User: Which surface of AlpA, the prophage CP4-57 regulatory protein from Halomonas, does this 73-residue minibinder cover?

Target: MADPTRAATTGGNDTTAPEKQSASNAWHAWLSVKQLASRYGAHEATIWRWSREGRFVQPVKLAGNLTRWSLSDVESWEQAQREASA

Starting binder: SSLTTGEIRAIAYRLLDIAFELLEEYEDRIDRAAAEAIAEGEEENAESYVSRSDVRALESILRIIDTILDILD

This is the structural model for those sequences.
Amino acid sequence: MADPTRAATTGGNDTTAPEKQSASNAWHAWLSVKQLASRYGAHEATIWRWSREGRFVQPVKLAGNLTRWSLSDVESWEQAQREASA
Amino acid sequence: SSLTTGEIRAIAYRLLDIAFELLEEYEDRIDRAAAEAIAEGEEENAESYVSRSDVRALESILRIIDTILDILD
């Protein structure tokens, strides 16, 4: 069973680096429909429709039932779009 | 008499604009509650900071958006 390792270290301490900040990073890795609309210069309805149609990243529901999109998945989708238009 | 297809679509677009404005408002309220939990060192308990009525309103708005989009399809 591969463990993704604790390789995502910040700073150079190998013994004690406090990891209190890992939970706070969750909000930075997620995008709202408003952020996506701004990112693509599109209306929020367009983002919503793209996801409903399966043409875009599928969102998840986070704390309090917020609909959010994973930043890493969005970046992967963008790369695929760039390659398709080449 | 009855509304034309064009008139129904125009009304649906106006309702959709309103629904997205409400979505933004309620998501901002929930996001601010989660931000408060983080600021108080309670990030793993963020869900308890969120108003249940705000969540229910958000869920209703999402269903309204889905319904309006179905009408427009």
């Amino acid at each position: 069973m591969a463990d993704p390792t604790r390789a995502a270290t910040t700073g150079g301490n190998d013994t004690t680096a406090p990891e209190k900040q890992s939970a706070s990073n969750a909000w930075h890795a997620w995008l709202s429909v408003k952020q996506l609309a701004s990112r693509y210069g599109a209306h929020e309805a367009t983002i919503w429709r793209w996801s409903r149609e399966g043409r875009f990243v599928q969102p998840v529901k986070l704390a309090g039932n917020l609909t959010r999109w994973s930043l890493s998945d969005v970046e992967s989708w963008e790369q695929a779009q760039r390659e398709a238009s080449a | 008499s009855s509304l034309t297809t064009g008139e129904i679509r125009a009304i649906a677009y106006r309702l959709l604009d309103i629904a997205f404005e409400l979505l933004e408002e309620y998501e901002d309220r929930i996001d601010r509650a989660a931000a408060e939990a983080i600021a108080e060192g309670e990030e793993e308990n963020a869900e308890s900071y969120v108003s249940r009525s705000d969540v229910r309103a958000l869920e209703s708005i999402l269903r309204i958006i889905d319904t309006i989009l179905d009408i427009l399809d």

Model: Its two helices cover a helical patch around the target's Trp48 and Arg52, plus a neighbouring strand carrying Leu66 and Arg68. All structures and binding outcomes here are computed rather than measured. Each variant is built on the best design so far, called the reference, and compared with it.

User: Does the binder substitution A34L strengthen or weaken the complex?

Model: It is predicted to strengthen it greatly, and becomes the reference. Ala34, in helix 1, has no steady target contact, whereas leucine reaches the target's Ala63, probably burying more nonpolar surface.

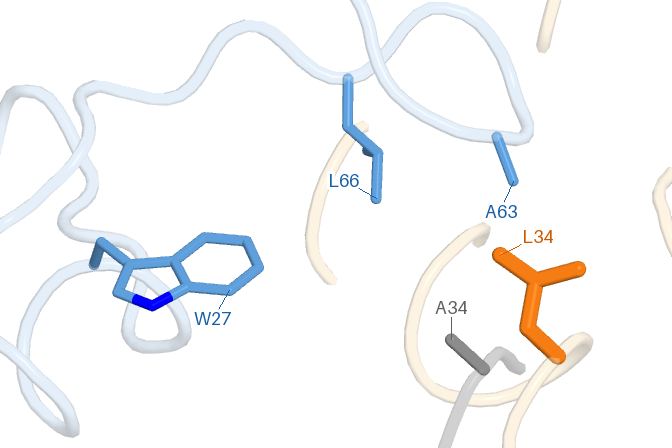
A34L, with the old side chain gray, the new one orange, and target residues Trp27, Ala63 and Leu66 blue. Here and below, any dashes link polar atoms that lie close in one sampled model; only those that persist from model to model count as bonds in the text.

User: What's the likely effect of F20R?

Model: Likely a large loss in binding. Phe20, in helix 1, nestles among the target's Val33, Glu44, Ala45 and Trp48. With arginine, the binder cannot be placed reliably; a charge presumably suits this largely nonpolar contact poorly.

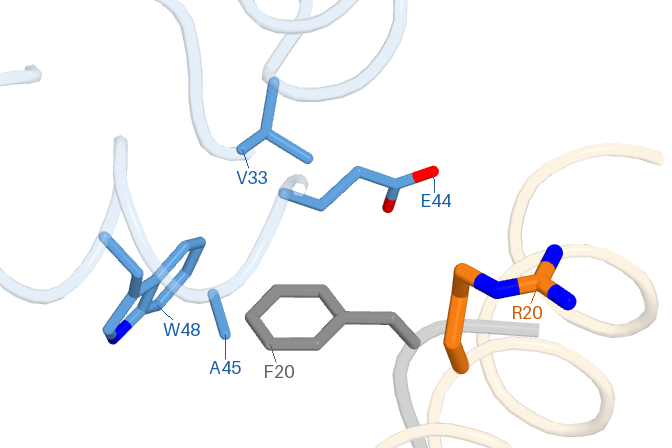
F20R overlaid on the reference pose, with target Val33, Glu44, Ala45 and Trp48.

User: How is Y13E with I65D expected to compare with the reference?

Model: Binding is likely much impaired. Tyr13 in helix 1 only grazes the target's Arg49, while Ile65 in helix 2 rests against target Trp48. The variant has no dependable pose. A carboxylate against that ring may be costly, but neither substitution is isolated.

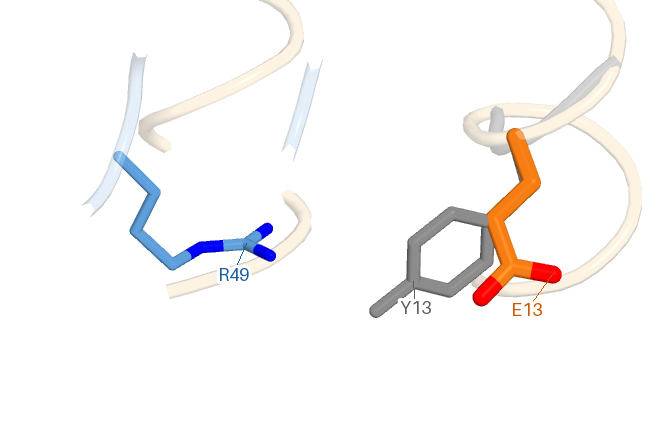
Y13E overlaid on the reference pose, with target Arg49.

User: If we make L62D and I65R, do we lose predicted affinity?

Model: Yes, predicted affinity falls sharply. Both original helix 2 residues lie against the target's Trp48. Asp62 instead forms a salt bridge with target Lys61, while Arg65 stays on the ring. Helix 1 gains contacts with target His43 and Ala45 but loses others with Val33, Trp48 and Thr67. Poorer nonpolar cover for the tryptophan may outweigh the gains.

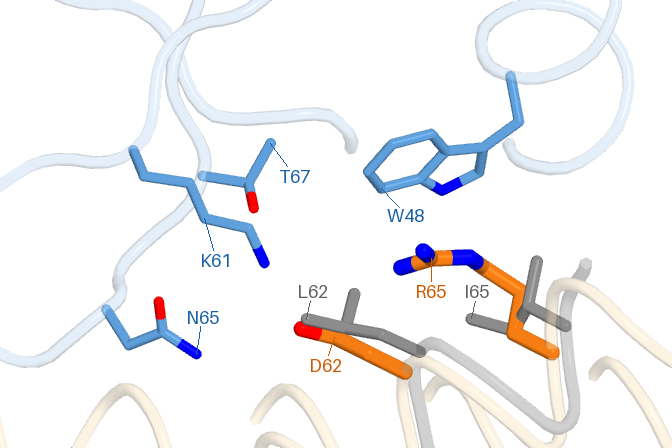
L62D and I65R, with target Trp48, Lys61, Asn65 and Thr67.

User: Does E27Q strengthen or weaken the complex?

Model: It weakens the modelled complex considerably. Glu27, in helix 1, touches the target's Leu66, hydrogen-bonds to its Thr67 backbone and forms a salt bridge with its Arg68. Glutamine keeps the first two but reduces the bridge to a hydrogen bond, suggesting that the charge matters. Elsewhere, binder Glu59 gains a hydrogen bond to target Asn65, and binder Asp73 loses its bridge to target Arg52.

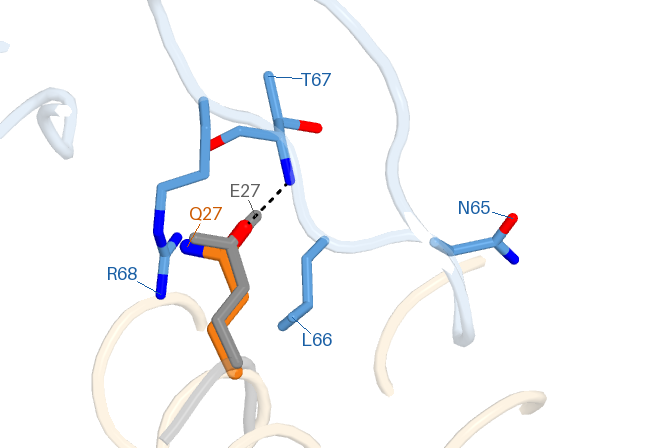
E27Q, with the reference binder overlaid on the new pose beside target Asn65, Leu66, Thr67 and Arg68.

User: What's the likely effect of E59Q with D66Q?

Model: Likely a large loss, with no trustworthy pose. In helix 2, Glu59 merely brushes the target's Asn65, but Asp66 hydrogen-bonds to target Trp48 and pairs with Arg52's charge. Disturbing those richer contacts could explain the result, though the two effects cannot be separated.

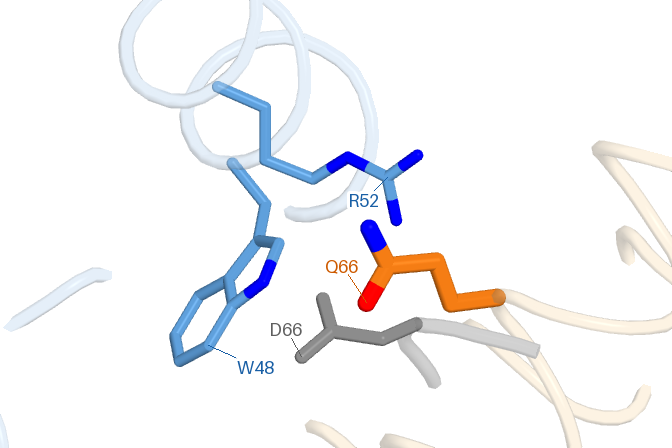
D66Q overlaid on the reference pose, with target Trp48 and Arg52.

User: What binding outcome is expected for E27V?

Model: Likely severely impaired relative to the reference. No reliable arrangement emerges. Valine is short and nonpolar, so it presumably forfeits glutamate's bonds to the target's Thr67 and Arg68.

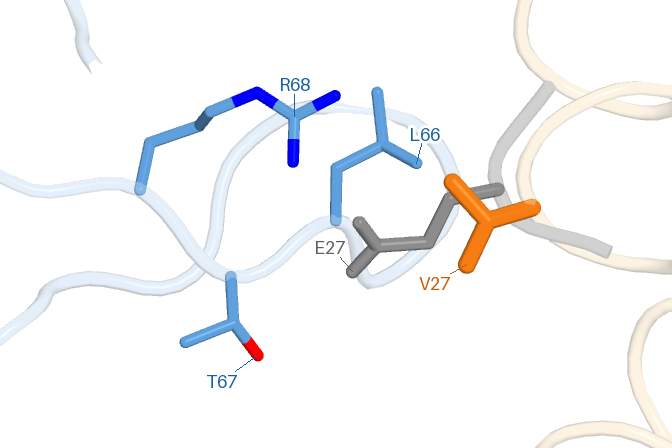
E27V overlaid on the reference pose, with target Leu66, Thr67 and Arg68.

User: If we make D31P and L72R, does predicted affinity drop?

Model: Yes, it is predicted to drop steeply, and the binder's placement becomes uncertain. Asp31 forms a salt bridge with the target's Arg68, while Leu72 in helix 2 skims target Arg49. Proline removes a charge and may distort helix 1, and arginine may repel Arg49; either could contribute.

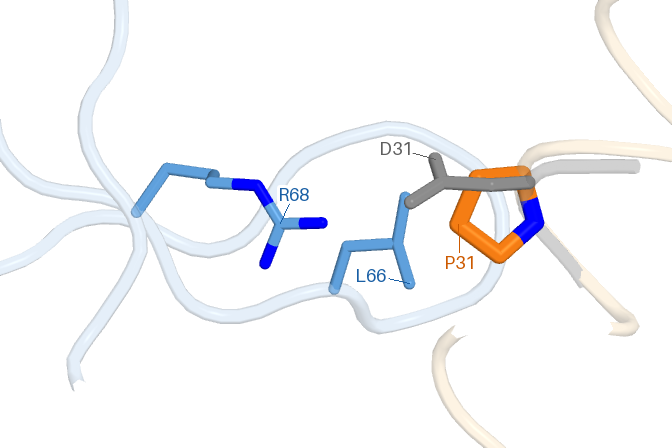
D31P overlaid on the reference pose, with target Leu66 and Arg68.

User: Do E27R and I65L strengthen or weaken the complex?

Model: They are predicted to weaken it greatly, leaving no convincing pose. Arginine puts a positive charge where glutamate pairs with the target's Arg68, plausibly causing repulsion. Leucine reshapes a side chain lying against target Trp48, but its own effect is unknown.

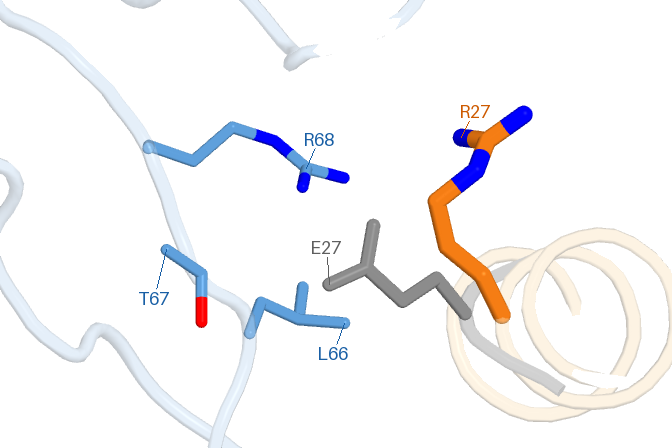
E27R overlaid on the reference pose, with target Leu66, Thr67 and Arg68.

User: What's the likely effect of T5S with D31E?

Model: Likely a gain in binding, and both join A34L in the reference. In helix 1, position 5 makes no steady target contact either way. Glu31 keeps aspartate's bridge to the target's Arg68 and also reaches its Leu66. The extra length is a plausible cause, though it is not tested alone.

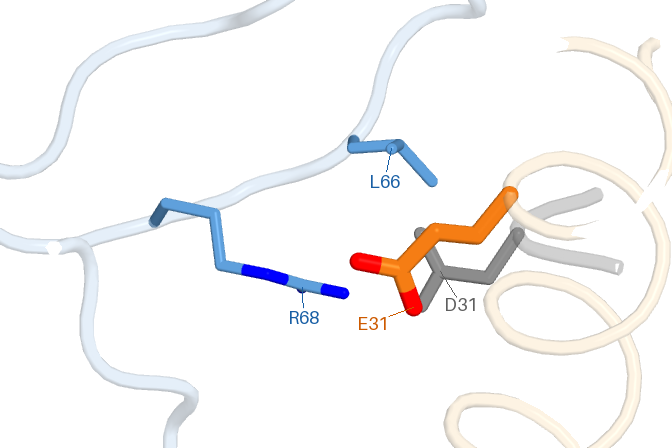
D31E, with target Leu66 and Arg68.

User: How should E24L with L69R compare with the reference?

Model: Binding is likely much impaired, and the pose is unresolved. Glu24 in helix 1 pairs with the target's Lys34, and Leu69 in helix 2 leans on target Trp48 and Arg52. Removing a salt bridge and adding positive charge near Arg52 could both hurt.

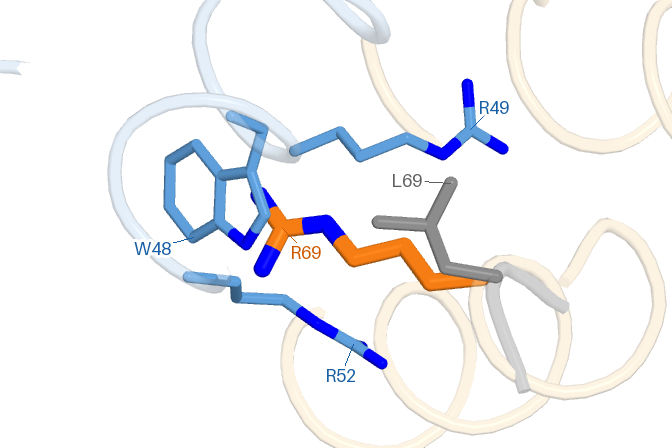
L69R overlaid on the reference pose, with target Trp48, Arg49 and Arg52.

User: If we make E27H and D73E, do we lose modelled affinity?

Model: Yes, modelled affinity falls a long way, with no credible placement. Histidine probably cannot replace glutamate against the target's Leu66, Thr67 and Arg68, consistent with the other substitutions there. The binder's terminal Asp73 bridges to target Arg49 and Arg52 near the like-charged Glu53, so lengthening it may also matter.

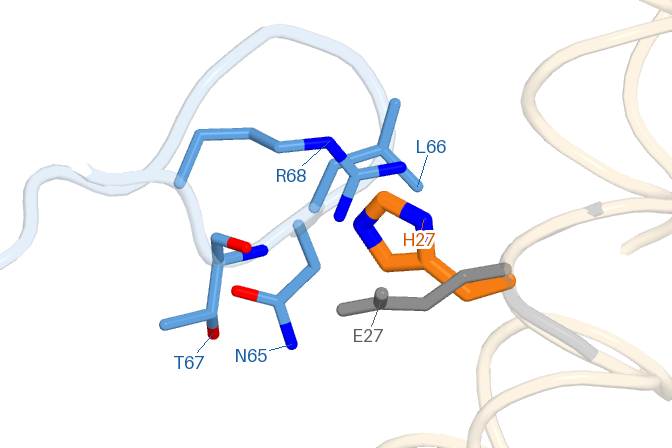
E27H overlaid on the reference pose, with target Asn65, Leu66, Thr67 and Arg68.

User: Do L58T and L62Q strengthen or weaken the complex?

Model: They strengthen the predicted complex, and both helix 2 substitutions enter the reference. Thr58 hydrogen-bonds to the target's Asn65, which leucine only rests against. Gln62 keeps leucine's contact with target Trp48 and adds hydrogen bonds to Lys61 and Thr67. Binder Tyr13 and Leu69 also engage target Arg49, and binder Val55 meets target Gly64. Polar groups seem to suit this edge, with the credit belonging to the pair.

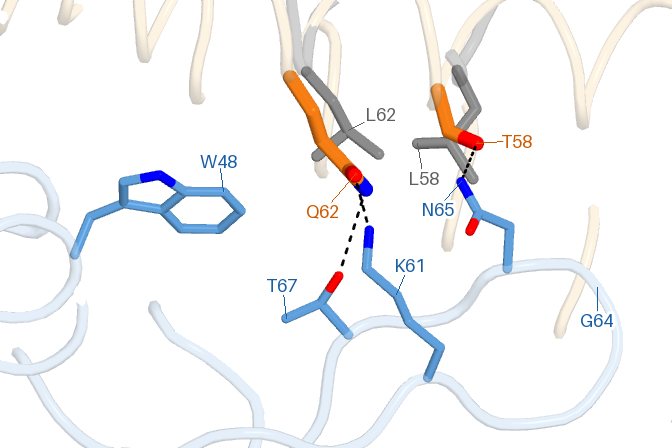
L58T and L62Q, with target Trp48, Lys61, Gly64, Asn65 and Thr67.

User: What's the likely effect of I30L with T58G?

Model: Likely a large loss in binding. Leu30, in helix 1, keeps isoleucine's contacts with the target's Gly64 and Leu66 and adds Asn65, but Gly58 gives up threonine's hydrogen bond to that asparagine. Binder Leu34, Val55 and Gln62 lose their respective contacts with target Ala63, Gly64 and Thr67. Altered packing or a more flexible helix 2 might be responsible.

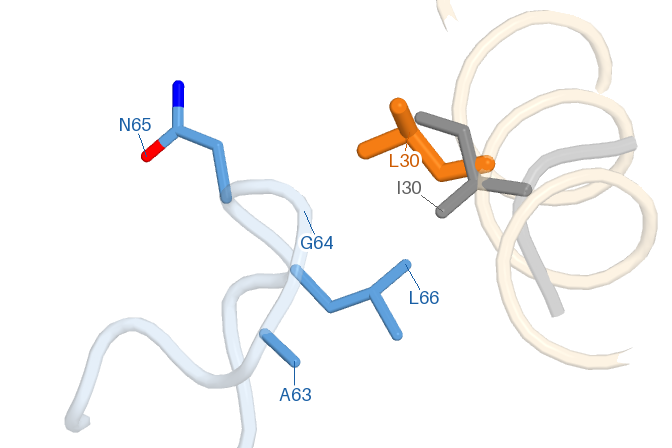
I30L, with target Ala63, Gly64, Asn65 and Leu66.

User: What binding outcome is expected for L23Q with Q62D?

Model: Likely comparable to the reference, which stays unchanged. In helix 1, Leu23 presses on the target's Trp48, whereas glutamine only grazes it and Val33. Asp62 still touches Trp48, exchanging hydrogen bonds to target Lys61 and Thr67 for a Lys61 salt bridge and an Asn65 hydrogen bond. Binder Tyr13 loses its bond to target Arg49. Gains and losses may cancel.

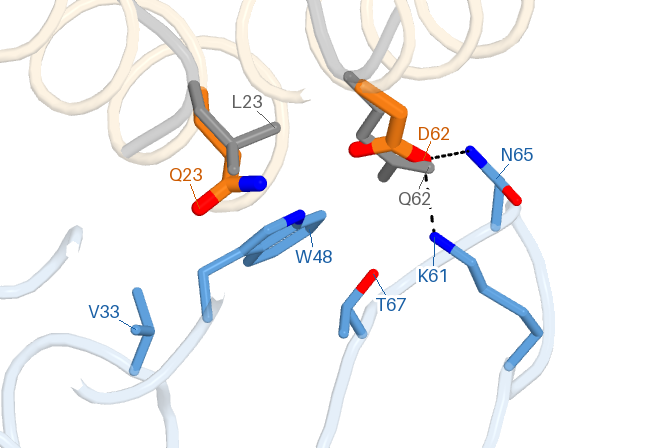
L23Q and Q62D, with target Val33, Trp48, Lys61, Asn65 and Thr67.

User: If we make F20N and T58L, do we lose predicted affinity?

Model: Yes, predicted affinity falls markedly. Asn20 touches the target's Glu44 and hydrogen-bonds to its Trp48, but lacks phenylalanine's contacts with Val33 and Ala45. Leu58 meets target Asn65 without threonine's hydrogen bond. Binder Glu27, Asp66 and Leu69 also lose links to target Thr67, Trp48 and Arg49, respectively. Both substitutions may contribute.

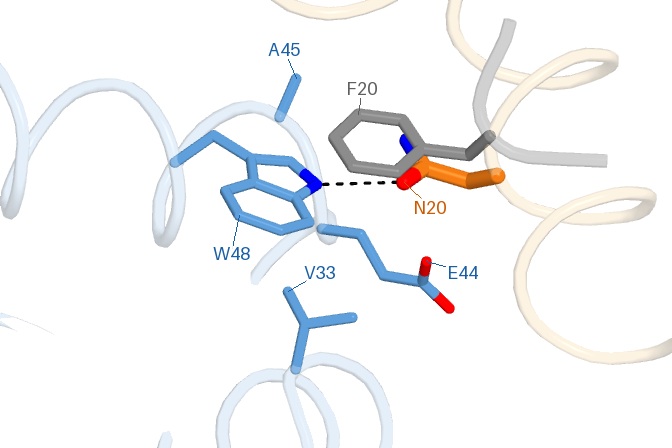
F20N, with target Val33, Glu44, Ala45 and Trp48.

User: Which design ranks best overall?

Model: The one carrying T5S, D31E, A34L, L58T and L62Q. It is predicted to bind far better than the start, with a confidently modelled interface.

Its sequence: SSLTSGEIRAIAYRLLDIAFELLEEYEDRIERALAEAIAEGEEENAESYVSRSDVRATESIQRIIDTILDILD

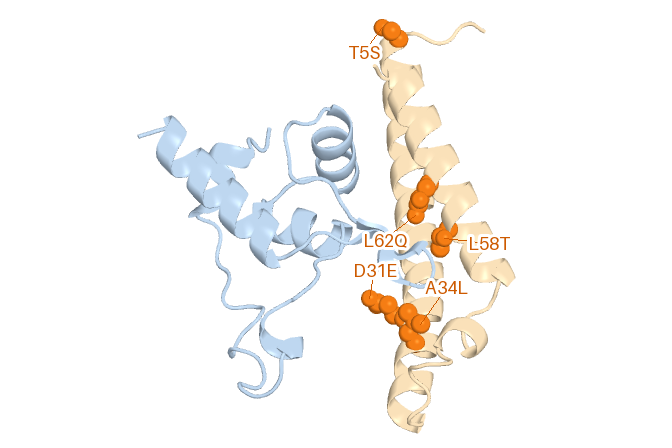
The final complex, with the target pale blue, the binder pale orange and side chains differing from the start as orange spheres.

User: What does this target want from a binder?

Model: The predictions favor nonpolar cover around the target's Trp48, from binder Phe20, Ile65 and Leu69, although only position 20 is tested alone. They also favor acids facing the target's basic residues: binder Glu27 and Glu31 at Arg68, Glu24 at Lys34, and Asp66 and Asp70 at Arg52. The evidence is clearest for Glu27, where even glutamine falls far short.

Along the target's stretch from Lys61 to Thr67, they favor leucine at binder position 34 and hydrogen-bonding side chains at 58 and 62. They argue against removing Phe20's ring or Glu27's charge and, less certainly because the substitutions come in pairs, against charges at 65 or 69 and proline or glycine within the contacting helices.